The target was the tyrosine-protein kinase YwqD from Jeotgalicoccus.

Target sequence: MNVFNRNRIVIDSPNDETSSAYLKMSEKLKFYAGDDKKVILFMSTKNGDGKSTVATNVAISLAKLGGRVVYLDADFENPSINETFDMQMRKGVSDAVLHDENISYMIYDTSVYGLSIIFAGLEKDETGMVLLSNKFRYLTKTLKHSFDFCILDINSSKNEDVYLEALKDFVDGVVLVDNRSRDNDELDGLVQLIEKHEIKIIGIVNNLEKS

Starting minibinder sequence: MELSREEREEIKKEVKEEFKEYGIDVVIDLGFNFVKFKPEGMSYSEFLKRYYEAIETIDELIAEAQ

Predicted structure:
């Protein structure tokens, strides 16, 4: 019996309980976030809490519900979307922002109808500047014109205060991914930080895996 | 926690309804997530208190299912 598989991607198990659960979650997320033209930020307190898996499955599920969805992998320290879709890393967010390259050539279709992805990118230097730049703001504004949902996956490490200050004016909501085996003080601190910047919390996903 | 008894019972009822929606077997088989959504207008502090109460209820339901 497969008791717990928190890293399962719904592409690998279509039309099963995993797919059904994520579809139901994503329907409720649309209600709390709004119907379209939303930038949704996924955050967690630590790496390994399942943030990218949850974010990816929500993106897939929103697309299956008929949305035009783009997933931006901006976790430059631990990029994952290329491996998730069994694709080789290509130019993406870091290249578009740091080298002023046209993002439209970096939007890749996936096997999931309605879901596109933008890789973290090939540029590795000075990626801490990406989320702070006006070029990134312009990129997200452009994407909101073409997509119903922009799923933004960022580093779950230090500098969150600076990133939230930079993002607060164009992120429409945050979904927090939490692992119940973690210290509650870390989640409390992150929520207080989000509150400081007056960013809407859509909800908290509790990862039921024990450490 | 400064949640009243009435507030705690309300949260437990909400969690049980969400479990019915996802199915207890789906949660266990997937190792899948419980989601607590924040209503507009609720303070961040109250939301956190409700979230932690919901986790406690989820733990009880999972234990009962095993």

All structures and outcomes described here were computed, and none was measured.

The F34V+V35L variant, built from the starting design as parent, was predicted to be a far weaker binder. In the parent's first strand, F34 lay against the target's N206 and shared a backbone hydrogen bond with it, while V35 packed on the target's M25 and V205. The variant could not be placed reliably. Both side chains remained hydrophobic, so size or shape may have mattered, but their effects could not be separated.

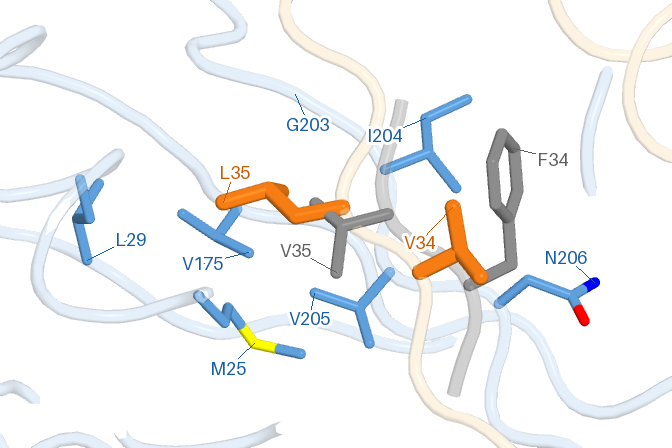
F34V+V35L near the target's M25, V205 and N206, with old side chains gray, new ones orange and target residues blue. In every panel, a dashed line is a polar contact in that particular model; the text counts only contacts that most of the models share.

Y22L+G31A+F37E+Y51V was expected to weaken binding greatly. The binder's Y22 had rested on the target's A21 and K24, G31 had grazed its L208, and F37 had packed against its K28, L29, Y32 and I202. The binder's Y51 had hydrogen-bonded to the target's D178 and N206 while packing on L187 and I204. No dependable pose emerged, plausibly because three aromatic rings were removed together.

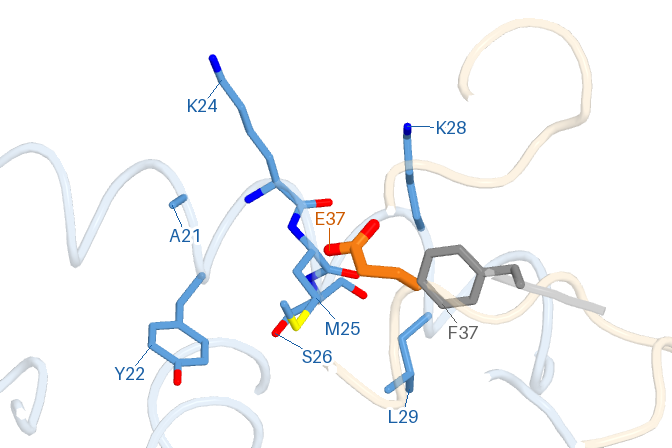
F37E laid onto the parent's pose, near the target's M25, K28 and L29.

The binder carrying F37D alone underperformed the parent in predicted binding. Aspartate kept only the contact with the target's Y32, giving up K28, L29 and I202, and the binder's V35, K38 and F47 also lost some packing. A short, charged side chain is costly to bury and probably could not replace a ring on this largely nonpolar patch.

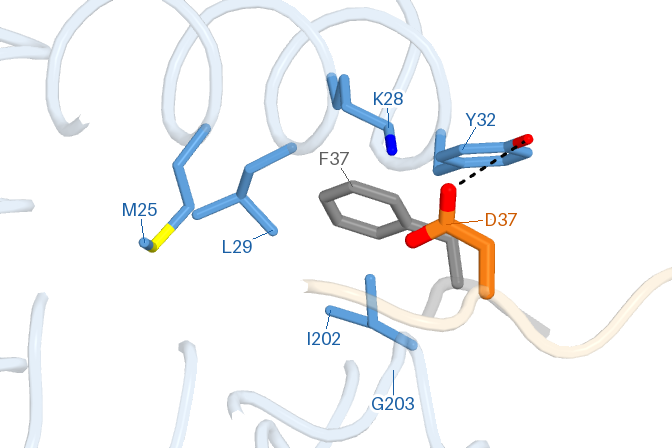
F37D beside the target's K28, L29, Y32 and I202.

Versus the parent, Y22F+F32N+F34S+F37Y bound far worse in the model and had no reliable pose. The binder's Y22 and F37 stayed aromatic, the first losing a hydroxyl and the second gaining one. Its F32, which had brushed the target's N206 and L208, and F34, which had packed on N206, became small and polar. Lost nonpolar bulk may have contributed, but no substitution was isolated.

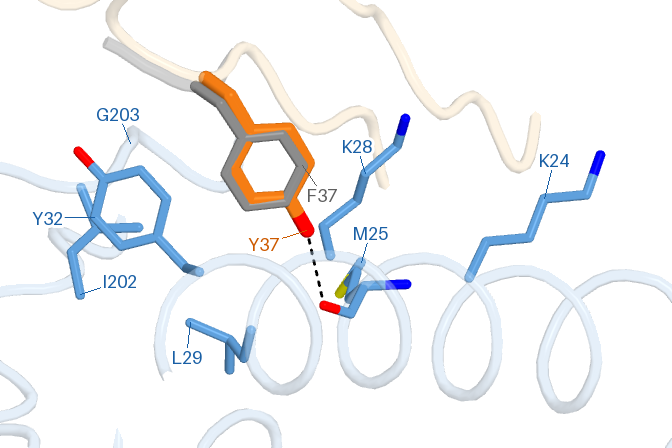
F37Y beside the target's K28, L29, Y32 and I202.

Predicted affinity after Y22V+P39M was sharply reduced. In the binder's first helix, valine replaced the ring that had covered the target's A21 and K24. Methionine replaced a loop proline that only skimmed the target's Y32. Valine is shorter than tyrosine and less suited to a helix, but without a trustworthy pose that explanation remained tentative.

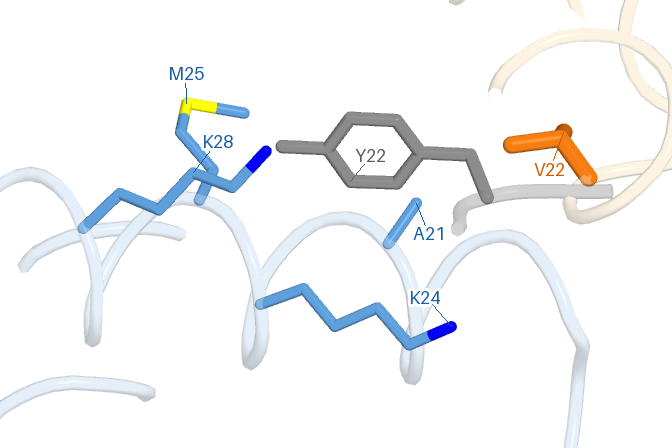
Y22V near the target's A21, K24, M25 and K28.

V35E was unfavorable for computed binding. Valine had packed against the target's M25 and V205, whereas glutamate made no lasting contact and the binder adopted a different pose. These nonpolar neighbors apparently offered nothing to compensate for burying a carboxylate.

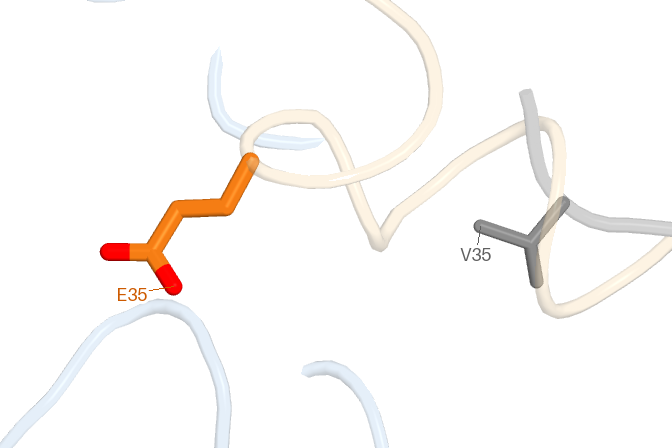
V35E with the parent laid onto the variant's pose, and no target residue near enough to be drawn.

The I62L variant was predicted to be neither stronger nor weaker than the parent, which was retained. Both side chains, near the end of the binder's third helix, only grazed the target's R180. A conservative exchange at the rim evidently changed little.

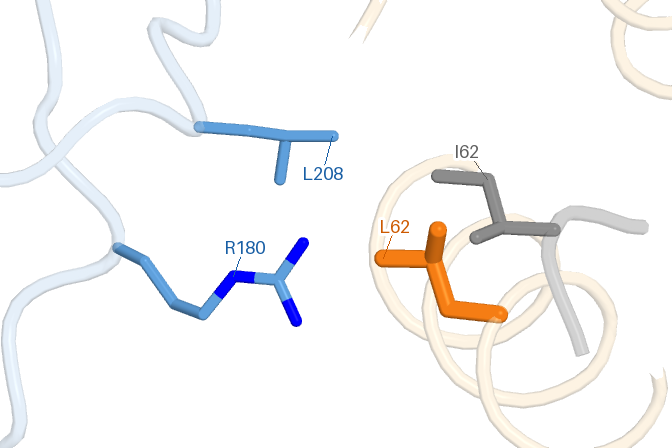
I62L near the target's R180 and L208.

I28V+D29S+F34W+Q66V was expected to leave binding about unchanged and was not carried forward. The binder's W34 kept the backbone hydrogen bond to the target's N206 but lost the packing there, and V28 gained a backbone hydrogen bond to the target's K210. Binder positions 29 and 66 had no steady contact before or after. Tryptophan thus appeared compatible with the strand pairing, which uses main-chain atoms.

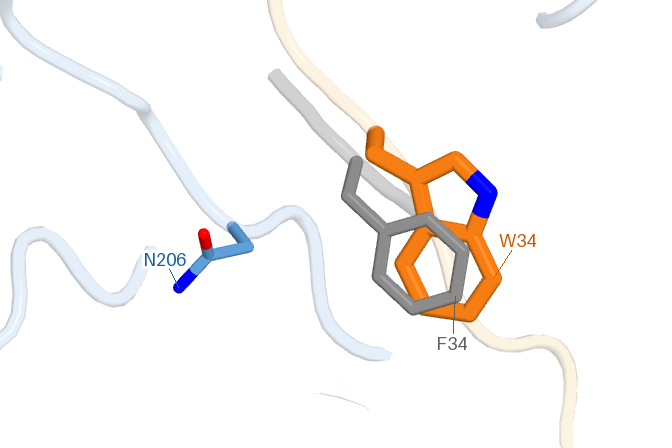
F34W beside the target's N206.

The binder carrying I55Y roughly matched the parent in predicted binding. Like isoleucine, tyrosine packed on the target's R180 from the third helix, and it added hydrogen bonds to the backbone of R180 and S181. Such bonds may merely replace those made with water, and the substitution was not kept.

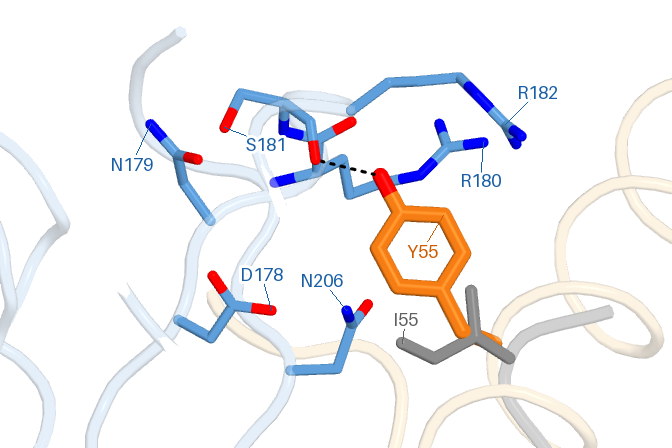
I55Y beside the target's R180, S181 and R182.

Versus the parent, I28R+P39K bound better in the model, and this variant became the new parent. Neither R28, in the binder's second helix, nor K39, in a loop, touched the target steadily, and proline's slight contact with the target's Y32 disappeared. The binder's I55 gained packing on the target's N206, but it had also done so in variants that did not improve. The contacts therefore left the gain unexplained.

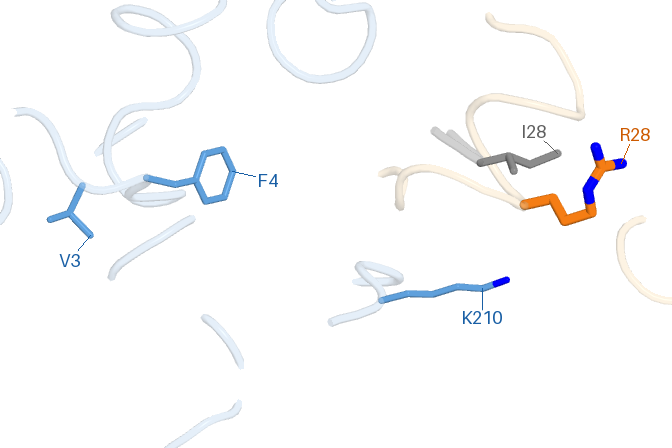
I28R with the target's V3, F4 and K210.

Predicted affinity after E18R+F34M+K38E+Y44E was reduced. The binder's Y44 had packed on the target's V191, E195 and I201 and hydrogen-bonded to the backbone of I199. Glutamate there lost V191 and put a like charge beside E195. The pose shifted: the binder's E38 lost the backbone bond to the target's I202, M34 traded the bond to N206 for packing on M25, and R18 lost a faint contact with the target's K28. Charge repulsion and disrupted strand pairing were both plausible causes.

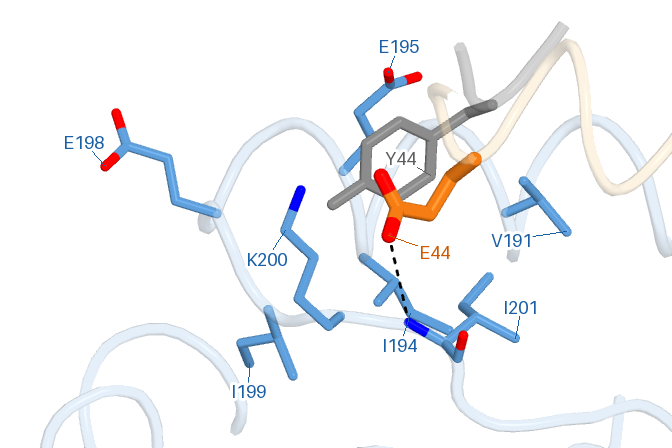
Y44E near the target's V191, E195, K200 and I201.

N33L+Y44R+I55V+I58D was unfavorable for computed binding. The binder's L33 lost asparagine's hydrogen bond to the target's Y22 and its packing on Y22 and V205. The binder's R44 reached the target's V191, Q192 and E195 but gave up I201 and the backbone bond to I199, while V55 moved from the target's N206 to R180. New salt bridges, from the binder's D58 to R180 and its K38 to E195, did not offset the losses. Both charges at position 44 had now appeared in variants predicted to be weaker, hinting that the tyrosine's fit mattered, although neither was tested alone.

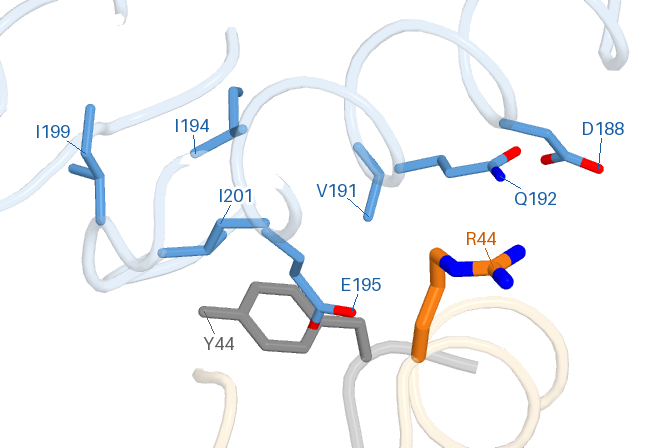
Y44R near the target's V191, Q192, E195 and I201.

The E18D+E21I+D29N+Y52D variant was predicted to be a far weaker binder and could not be positioned with confidence. In the parent, E18 had skimmed the target's K28, E21 had rested on its K24, and D29 had made no steady contact. The binder's Y52 had packed on the target's N184, L187 and D188, hydrogen-bonding to D188 and the N184 backbone. Aspartate would remove that ring and bring a negative charge toward D188, making Y52D a likely but unproven contributor.

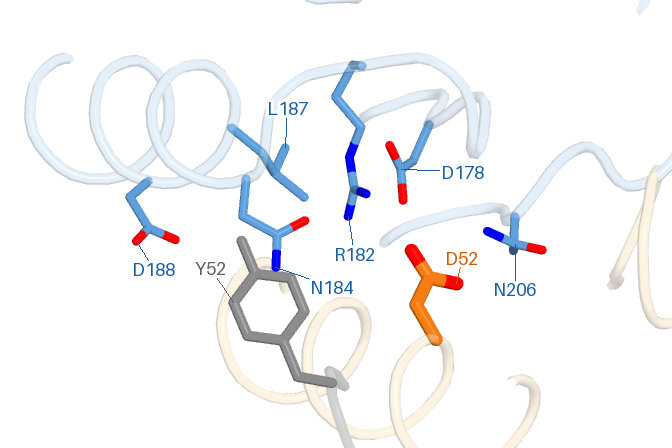
Y52D laid onto the parent's pose, near the target's N184, L187 and D188.

N33P was expected to strengthen binding and was carried forward in the new parent. In the loop before the binder's first strand, proline gave up the hydrogen bond to the target's Y22 and the contact with V205, packing instead on the target's A21 and Y22. The binder's Y22 gained contact with the target's E17, and its F32 with E17 and T18. Proline may have fixed the loop in a shape suited to this helix. Leucine, in an earlier combination, had not packed there, suggesting that nonpolar character alone was insufficient.

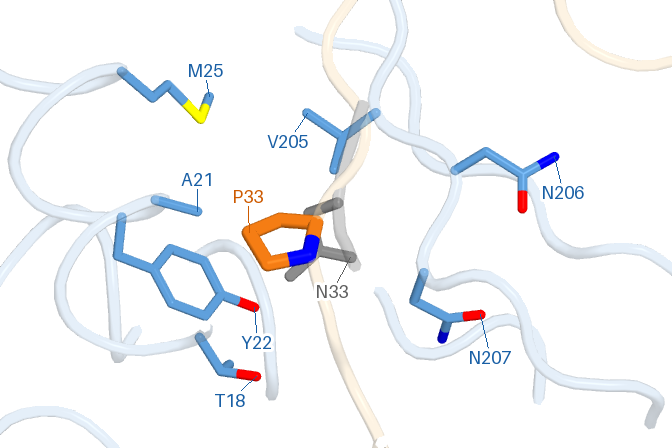
N33P beside the target's A21, Y22, M25 and V205.

The binder carrying F37I+K38R+F47L+Y51A fell far below the parent in predicted binding, with no credible pose. In the parent, F37 had packed on the target's K28 and I202, K38 had paired with the I202 backbone, and F47 had covered the target's I201, G203 and I204. Alanine also removed Y51's hydrogen bonds to the target's D178 and N206. The K38R exchange was conservative, whereas shrinking three aromatic side chains probably left the interface poorly filled.

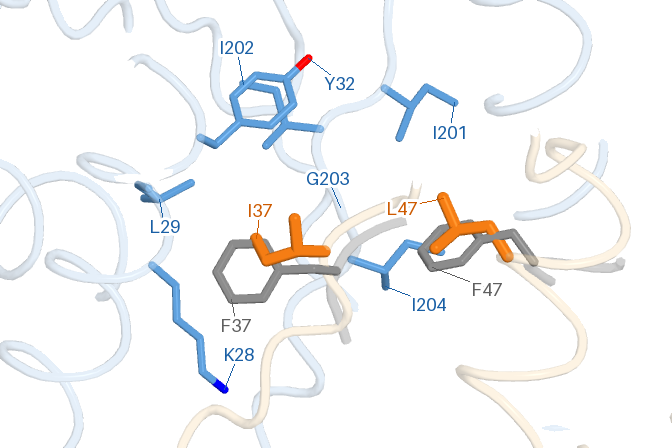
F37I and F47L near the target's K28, L29 and I201 to I204.

Versus the parent, E18Y+V26N+F32I+K38R bound better in the model and was kept. The binder's Y18 made a glancing contact with the target's L208, and N26 packed on the target's E17 as valine had. The binder's I32 retained the target's E17 and T18 but lost A21 and L208, while R38 preserved lysine's packing on I201 and backbone bond to I202. These modest changes did not explain the gain, and no one substitution could be credited.

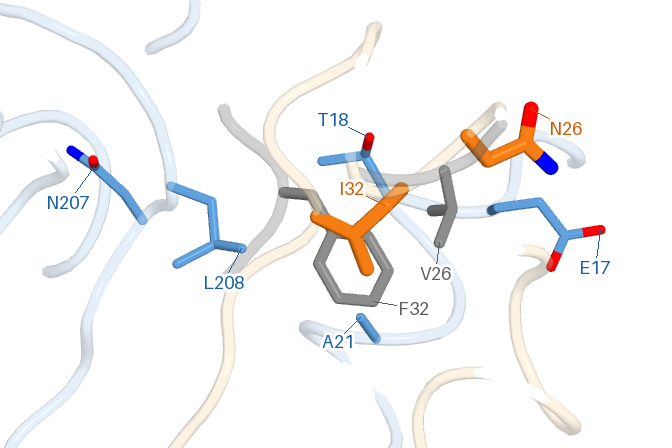
F32I and V26N near the target's E17, T18, A21 and L208.

This last variant, carrying E18Y+V26N+I28R+F32I+N33P+K38R+P39K relative to the start, was the best overall. It had a confidently modelled interface and was predicted to bind far better than the starting design.

Final sequence: MELSREEREEIKKEVKEYFKEYGIDNVRDLGIPFVKFRKEGMSYSEFLKRYYEAIETIDELIAEAQ

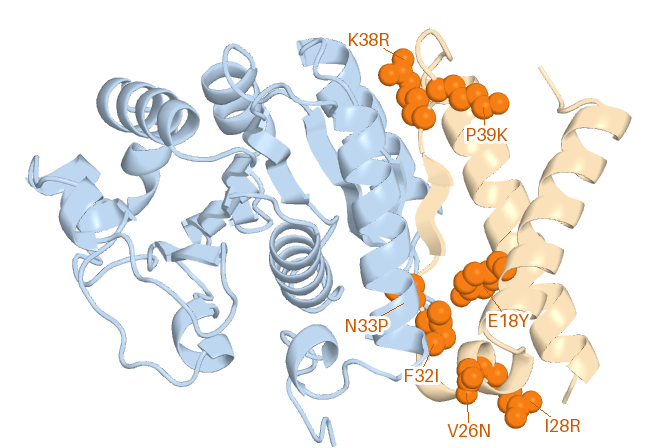
The final complex, with the target pale blue, the binder pale orange and the substituted side chains as orange spheres.

The predictions favored a binder strand paired through positions 34, 36 and 38 with the backbone of the target's N206, I204 and I202. That strand called for a compact hydrophobic V35 against the target's M25 and V205, and an aromatic F37 against its K28, L29 and I202. Proline was preferred just before it, at position 33, on the target's A21, Y22 and M25. Nearby, the binder's Y22 was retained against the target's E17, S20 and A21.

On the binder's third helix, the favored designs kept Y44, F47, L48, Y51 and Y52 over the target's L187, V191, I201 and I204. The tyrosines combined packing with hydrogen bonds to the target's I199 backbone, D178, N206, N184 and D188. Evidence for these positions came from retained contacts and combined substitutions, while binder positions 55 and 62 each tolerated a single exchange. The predictions argued most directly against acidic side chains at binder positions 35 and 37, and more tentatively against acids facing the target's D188 or E195 and against shrinking the aromatic core.